# Designing a nanobody against an aconitase subunit

The target is predicted aconitase subunit 2 from Salinicoccus qingdaonensis.

Target sequence: MVMNMNRMTCEKSFKGKTIVEGRAEGKAITSNMPLSFWGGFDPSEGKVIDRYHDLYDVDVKGKIMVLPEGRGSCTGSVVLLEAILSENGPNGIILKAADEIITLGGIVADEIFTEGIPVVVLDDEDFSHLINAEYINISDNDVTVHFMEGDQDD

Starting nanobody, numbered sequentially along its chain: QVQLQESGGGLVQAGGSLRLSCAASGTIVSDNITGWYRQAPGKEREFVATILFTGFTKYADSVKGRFTISRDNAKNTVYLQMNSLKPEDTAVYYCAVLVLAFDGSASAYLYWGQGTQVTVSS

The predicted pose of the binder on its target:
């Protein structure tokens, strides 16, 4: 039995590999499914539009996206870049594996337009702890995750 | 081969207007992110305006409300309408196209035009 006399938030911190430096925080949106930004995401609305993705119809604006990796066409880098520049994109991205498509979109937003978002890679073990994250803070390679403690016991 | 040709620059009195054009070949402007930058003597090149893949527009604070970026997809051309010009707008204006492509790996290519001089007299 989970005894929770008070609802409590837990905090865990992880060290990742920084792909794009920066600071961001926001509500977490998490998935174990790769996402193709080309065809799977609408940069004009900031929404996942892939009907077969578990984040279908989720608005990513201002949130921290947690995905194992990107997939699909390299045109997805243009779609991600557009979302970032139009302020319809996430505040930051956490990946399980380095991904050329997301990396290129993020690096170009940062280096060419000075409007980048942090992108961090966590190993498999650390990434698995983010599944129930409610809120995430990214500070360069430091990832601090907040979640309700009772959620883990059930 | 991507080529960009700017036109429409010149000498204008403060308060006047100019329209810059950027004709593109070797790429489709509506499929990419295009924009305008400017460089005054002794200064770094600075962002002016961009029109994004979806048609969303973004402007530097210094030109907001006075400049308008647009494109004509049939002519593969990007425009910069410059109104209420100030001496501080004097610069060489450059058209730019950002092409993100896969050629064995994801790559970013930033193409520039030759530039067109805009001179605003007081």
């Amino acid at each position: 039995m989970v005894m929770n006399m008070n609802r409590m938030t837990c905090e865990k911190s992880f060290k990742g590999k920084t792909i794009v430096e920066g600071r961001a925080e926001g509500k977490a949106i998490t998935s174990n499914m790769p996402l193709s930004f080309w065809g799977g995401f609408d940069p004009s609305e900031g929404k996942v539009i892939d009907r077969y993705h578990d984040l279908y119809d989720v608005d990513v604006k201002g949130k921290i996206m947690v995905l194992p990796e990107g997939r699909g066409s390299c045109t997805g880098s243009v779609v991600l870049l557009e979302a970032i520049l139009s302020e319809n994109g996430p505040n930051g991205i956490i990946l399980k594996a380095a991904d050329e498509i997301i990396t290129l979109g993020g690096i170009v937003a940062d280096e060419i337009f000075t409007e980048g978002i942090p992108v961090v890679v966590l190993d498999d073990e650390d990434f698995s702890h983010l599944i129930n994250a409610e809120y995430i803070n990214i500070s360069d390679n430091d990832v601090t995750v907040h979640f309700m403690e009772g959620d883990q016991d059930d | 081969q991507v080529q960009l040709q700017e036109s429409g620059g010149g000498l204008v009195q403060a308060g006047g207007s100019l329209r810059l054009s950027c004709a593109a070949s070797g790429t489709i402007v509506s499929d990419n992110i295009t924009g305008w930058y400017r460089q005054a003597p002794g200064k770094e090149r600075e962002f002016v305006a961009t029109i994004l893949f979806t048609g969303f527009t973004k402007y530097a604070d210094s030109v907001k409300g006075r400049f308008t970026i647009s494109r004509d997809n049939a002519k593969n051309t990007v425009y910069l309408q410059m109104n209420s010009l100030k001496p501080e707008d004097t610069a060489v204006y450059y058209c730019a196209v950002l092409v993100l492509a896969f050629d064995g790996s994801a790559s970013a290519y930033l193409y520039w035009g030759q530039g067109t001089q805009v001179t605003v007299s007081s």

All structures and binding effects described here are computed, not measured.

## CDR3 and neighboring CDR2

Problem: The starting binder is the first reference. How do the CDR3 substitutions A101S and L110I affect it?

Solution: Predicted affinity increases, and this variant becomes the reference. Binder Ser101 grazes target Leu104, where alanine has no lasting contact, while Ile110 gives up leucine's faint touch on target Ile112. In the binder framework, Tyr37 gains a hydrogen bond to the backbone of target Ile112, and Phe47 settles against target Phe113. The benefit may therefore come from a shifted pose.

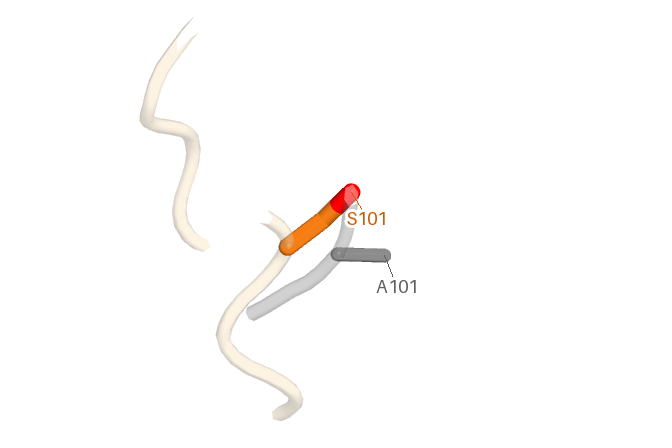
A101S, with the old binder laid onto the new pose, the old side chain gray and the new orange; target residues, blue in close-ups, are too distant to appear here. Only one of the repeated predictions is pictured each time, with dashes for its possible hydrogen bonds; the text counts only contacts that most of the models share.

Problem: What follows from L100V and G104A, both in CDR3?

Solution: The calculation strongly disfavors the pair. The shorter binder Val100 keeps leucine's contact with target Leu104 and adds target Val78, while binder Ala104 loses glycine's light touch on target Glu100. Packing elsewhere is both gained and lost, so the contacts offer no clear explanation.

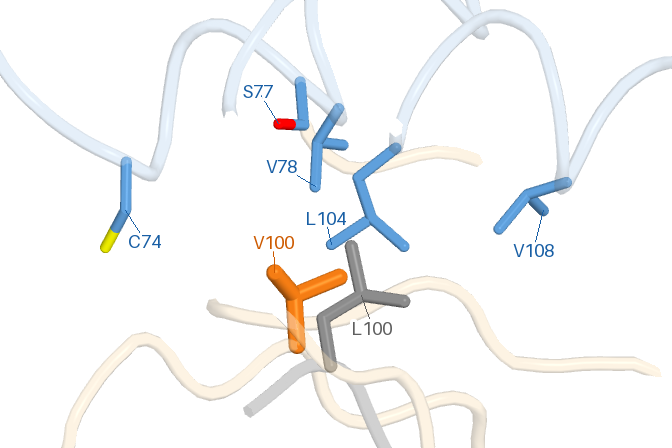
L100V among target Ser77, Val78, Leu104 and Val108.

Problem: F53W enlarges a CDR2 ring, and L100Q makes a CDR3 side chain polar. How does this variant fare?

Solution: Predicted affinity decreases sharply. Binder Trp53 retains the contacts with target Thr75 and Val78 and adds Trp38. Binder Gln100 still meets target Leu104 and gains a hydrogen bond to Ser77. Added contacts need not help: stripping water from an amide beside a hydrophobic residue may cost more than the bond repays, or the larger ring may fit poorly.

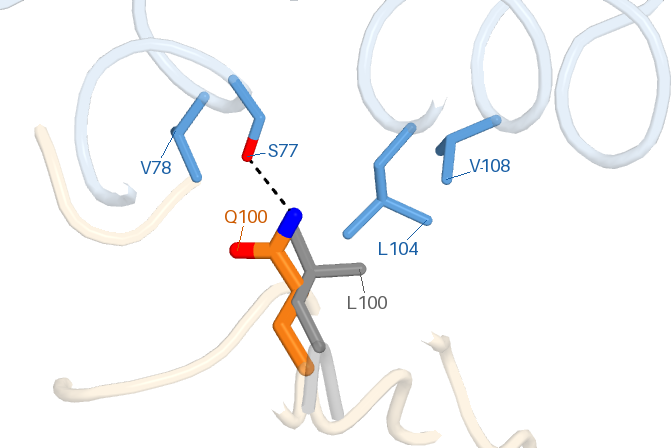
L100Q beside target Ser77, Val78, Leu104 and Val108.

Problem: What happens when L52Y in CDR2 accompanies F102I in CDR3?

Solution: The combination is predicted to be damaging. Binder Leu52 lies against target Val78 and Glu82, whereas the bulkier tyrosine meets Glu82 and Leu85. Binder Ile102 keeps target Cys74 but loses Leu104. The binder's Tyr37 hydrogen bond also disappears, as does the packing of its Phe47 and Thr50 against target Phe113. Either substitution could be responsible.

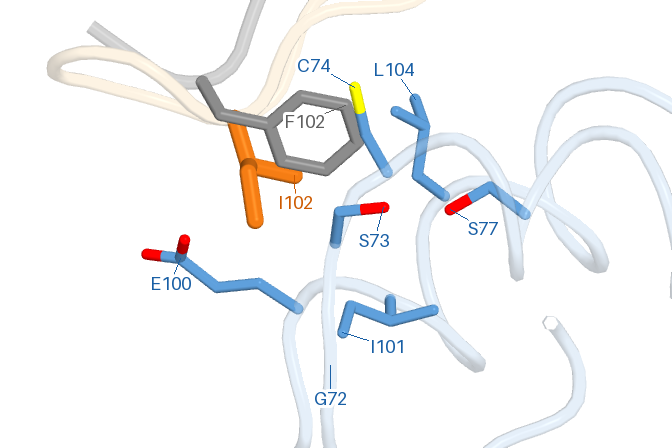
F102I near target Ser73, Cys74, Glu100 and Leu104.

Problem: F56Y adds a hydroxyl in CDR2, and F102W enlarges a ring in CDR3. What is the effect?

Solution: The variant is strongly disfavored. Binder Phe56 spans Glu82, Leu85 and Ser86 on a target helix, but Tyr56 retains only Ser86. Binder Trp102 meets target Cys74 and Leu104, just as phenylalanine does. Framework contacts with target Ile112 and Phe113 are again lost. Poorer coverage of the helix plausibly contributes.

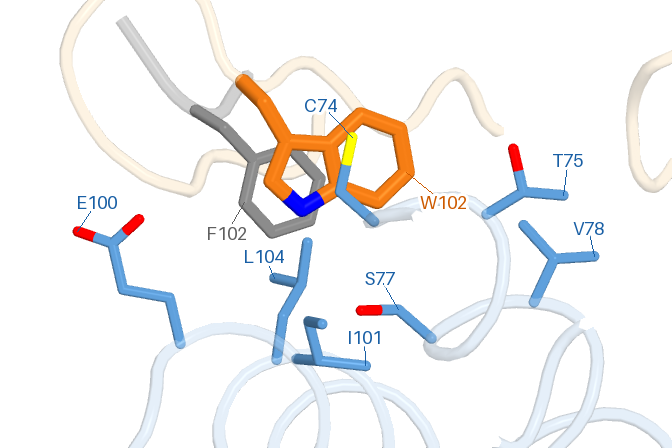
F102W with target Cys74, Ser77, Glu100 and Leu104.

## Around target Glu82, Leu85 and Glu115

Problem: K58R keeps a positive charge in CDR2, while S105K adds one in CDR3. How does the binder respond?

Solution: The pair is predicted to be severely damaging, and no reliable bound arrangement emerges. In the reference, binder Lys58 rests against target Leu85, hydrogen bonds to its backbone and forms a salt bridge with target Glu115. Binder Ser105 only brushes target Glu100. Arginine's broad, flat tip may not reproduce lysine's geometry, although the new Lys105 could also be at fault.

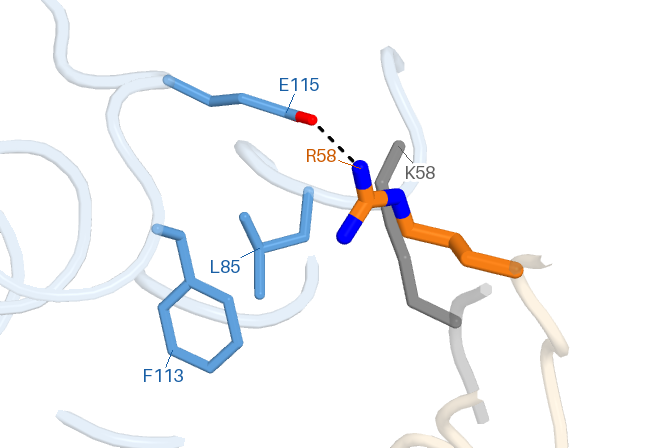
K58R with target Leu85, Phe113 and Glu115.

Problem: What do F56N and K58F do together in CDR2?

Solution: Predicted affinity decreases greatly. The binder cannot be placed with confidence, so only the old contacts guide interpretation. Asparagine lacks the ring that covers target Glu82, Leu85 and Ser86. Phenylalanine can neither pair with target Glu115 nor donate lysine's hydrogen bond. Both losses probably matter.

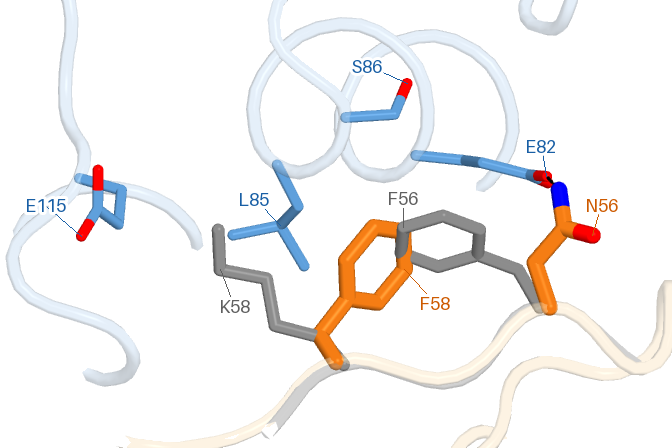
K58F and F56N with target Glu82, Leu85, Ser86 and Glu115.

Problem: If binder Lys58 stays, how do the CDR2 substitutions L52D and F56N perform?

Solution: The calculation heavily disfavors them and finds no dependable pose. Both replace hydrophobic side chains lying along the target helix with small polar ones. Binder Asp52 would also bring negative charge to where leucine meets target Val78 and Glu82, which suggests repulsion as well as lost packing.

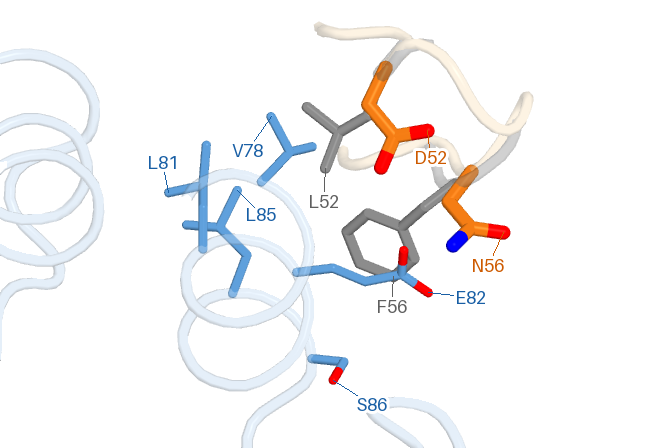
F56N and L52D, laid onto the reference pose, beside target Val78, Glu82, Leu85 and Ser86.

## The CDR2 aromatic rings and other loop positions

Problem: How does the reference take F53Y in CDR2 with S105G in CDR3?

Solution: Predicted affinity decreases steeply. Like tryptophan, binder Tyr53 adds target Trp38 to the existing Thr75 and Val78 contacts. Binder Gly105 skims target Glu100 as serine does, and binder Leu52 trades target Val78 for Leu85. The contacts do not explain so large a drop, though extra bulk at binder position 53 is a recurring suspect.

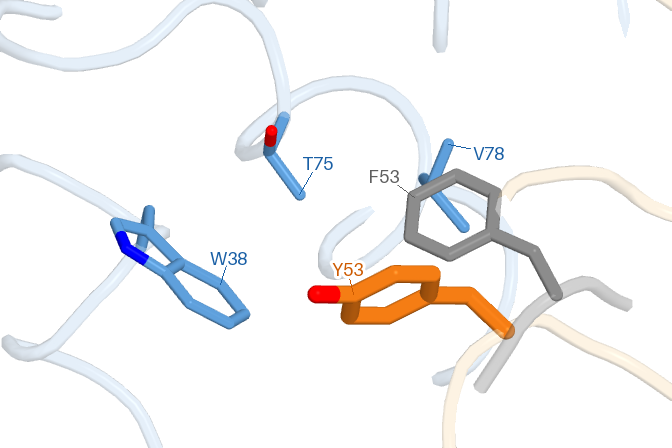
F53Y beside target Trp38, Thr75 and Val78.

Problem: What results from pairing F56Y with Y109T in CDR3?

Solution: This variant is disfavored by the calculation. Binder position 109 has no persistent target contact with either side chain. Binder Tyr56 again lets go of target Glu82 and Leu85, and the framework contacts with target Ile112 and Phe113 vanish. The hydroxyl may need room or solvent that the original ring position cannot offer.

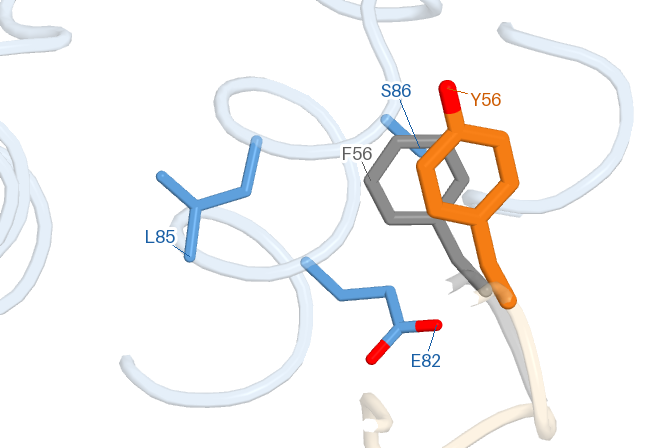
F56Y, with the old binder laid onto the new pose, near target Glu82, Leu85 and Ser86.

Problem: F56Y now comes with A106K, which puts a positive CDR3 side chain near target Glu100. What is the outcome?

Solution: The pair is predicted to be highly damaging. Binder Ala106 nestles against target Glu100 and Leu104; lysine forms a salt bridge with the former but loses the latter. Binder Tyr56 holds only target Ser86, and binder Tyr37 and Lys58 lose their hydrogen bonds to the target backbone. The new charge pair apparently cannot offset these losses.

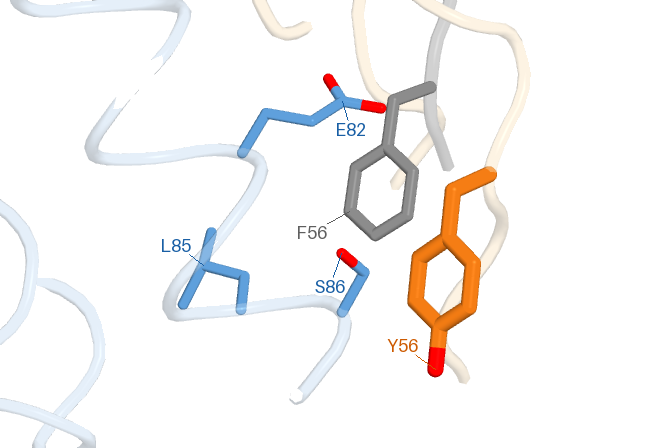
F56Y alongside target Glu82, Leu85 and Ser86.

Problem: What if the partner of F56Y is I28T in CDR1?

Solution: Predicted affinity decreases. Neither isoleucine nor threonine at binder position 28 steadily engages the target, while Tyr56 once more loses target Glu82 and Leu85. F56Y is never tested alone, but the same loss with different partners suggests that phenylalanine suits this helix better.

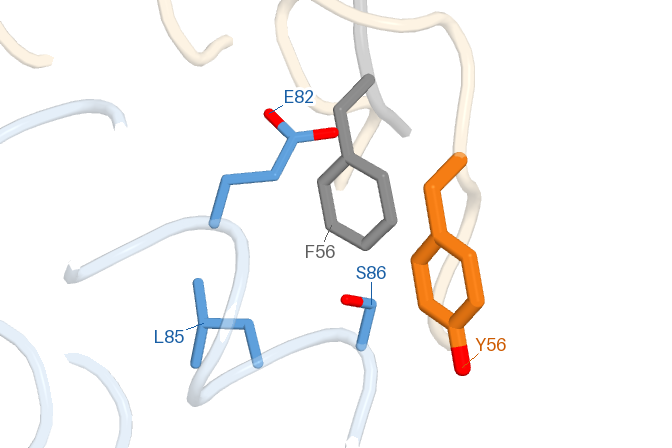
F56Y and the target helix residues Glu82, Leu85 and Ser86.

## Around target Phe113 and Glu115

Problem: K58L in CDR2 and G104V in CDR3 both introduce hydrophobic side chains. How do they fare?

Solution: They are strongly disfavored, and the bound pose is uncertain. Leucine might mimic the way binder Lys58 leans on target Leu85, but it cannot supply the backbone hydrogen bond or the salt bridge to target Glu115. Valine may also restrict the loop where binder Gly104 lightly meets target Glu100.

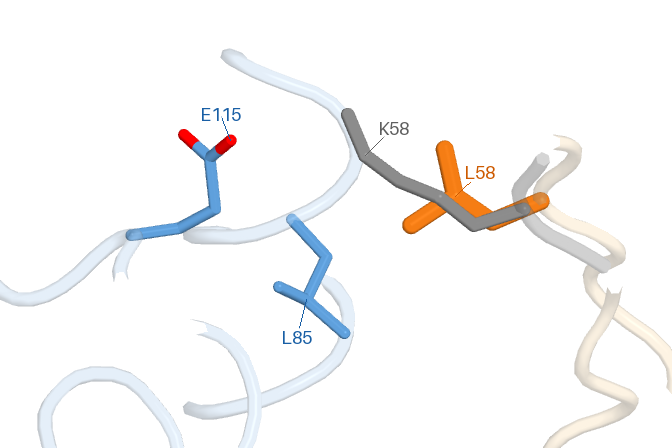
K58L with target Leu85 and Glu115.

Problem: What is the effect of T50V in CDR2 together with S101R in CDR3?

Solution: The variant is predicted to be damaging. Binder Val50, similar in shape to threonine, still sits against target Phe113, while binder Arg101 loses serine's faint contact with target Leu104. Binder Ala106 gains a backbone hydrogen bond to target Glu100, but target Ile112 loses its hydrogen bond from binder Tyr37 and its packing with binder Leu98. The harm may therefore be indirect.

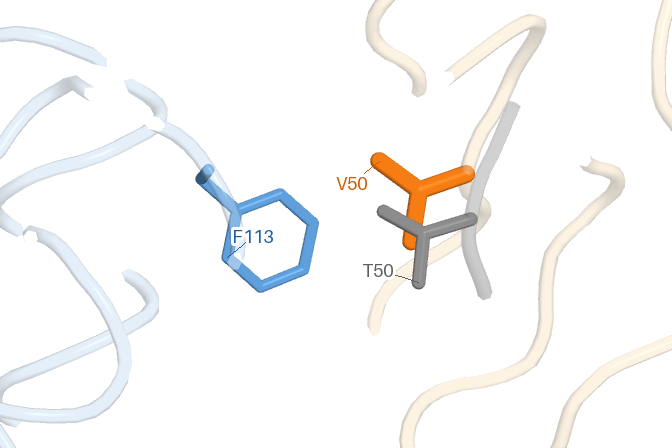
T50V against target Phe113.

## From target Val108 and Ile112 to Ser73 and Val78

Problem: How does the binder fare with F102I and A108L, both in CDR3?

Solution: The pair is predicted to be advantageous and enters the reference. Binder Ala108 scarcely reaches target Leu104 and Val108, whereas leucine fits against Val108 and Ile112, a hydrophobic stretch of helix. Binder Ile102 keeps target Cys74 and exchanges Leu104 for Ser73 and Glu100. The gain comes despite loss of the binder's Tyr37 hydrogen bond. Leucine's longer reach is a plausible cause, since F102I is disfavored alongside L52Y, but neither substitution is isolated.

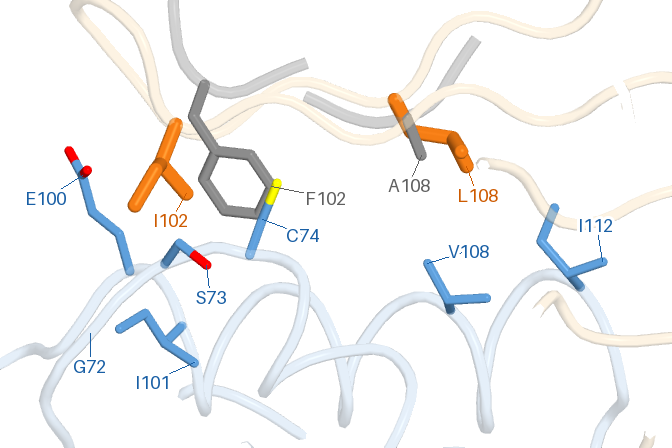
F102I and A108L with target Ser73, Cys74, Glu100, Val108 and Ile112.

Problem: F53S in CDR2 and S105G in CDR3 both shrink side chains. How does this variant compare with the new reference?

Solution: It is favored by the calculation, and both substitutions are kept. Binder Phe53 lies against target Thr75 and Val78, while serine merely grazes Val78. Binder Gly105 preserves a light touch on target Glu100. No added contact explains the gain. Since S105G also appears in the disfavored F53Y variant, relief of crowding at binder position 53 is a reasonable guess, though the two references differ.

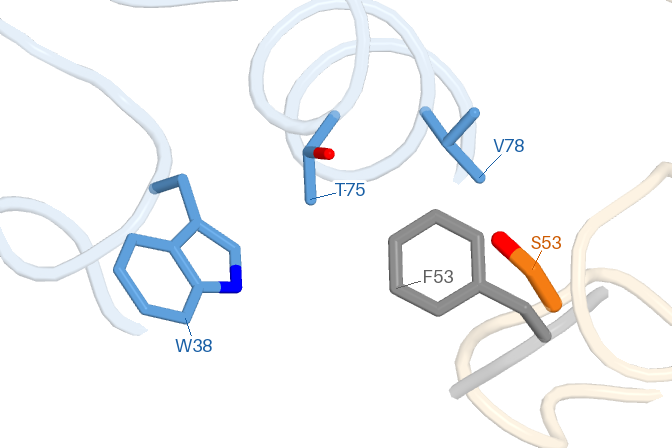
F53S near target Trp38, Thr75 and Val78.

## The whole interface

This last variant is the best overall and is strongly favored over the start by the calculation. It carries F53S, A101S, F102I, S105G, A108L and L110I.

Final sequence: QVQLQESGGGLVQAGGSLRLSCAASGTIVSDNITGWYRQAPGKEREFVATILSTGFTKYADSVKGRFTISRDNAKNTVYLQMNSLKPEDTAVYYCAVLVLSIDGGASLYIYWGQGTQVTVSS

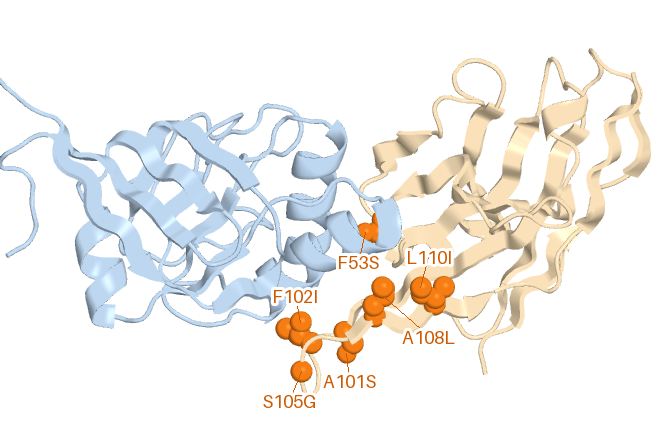
The final complex, with the target pale blue, the binder pale orange and side chains that differ from the start as orange spheres.

The predictions favor hydrophobic coverage of the target's helices, supported by well-placed polar groups. In CDR2, binder Leu52 covers target Val78, Leu81 and Glu82, and binder Phe56 covers target Glu82, Leu85 and Ser86. Binder Thr54 hydrogen bonds to target Glu82, and binder Lys58 pairs with target Glu115. Nearby, binder Phe47 and Thr50 meet target Phe113.

In CDR3, the favored side chains are aliphatic. Binder Leu98, Leu100 and Leu108 together cover target Leu104, Val108 and Ile112, while binder Ile102 and the small Ala106 lie against target Glu100. Small residues at binder positions 53 and 105 are favored as a pair.

The predictions argue against replacing binder Lys58, even with arginine, and against tyrosine or asparagine at binder position 56, aspartate or tyrosine at 52, larger rings at 53, and valine or glutamine at 100. Because every variant combines substitutions, these preferences are inferences, firmest for binder Phe56 and Lys58, where the pattern repeats with different partners.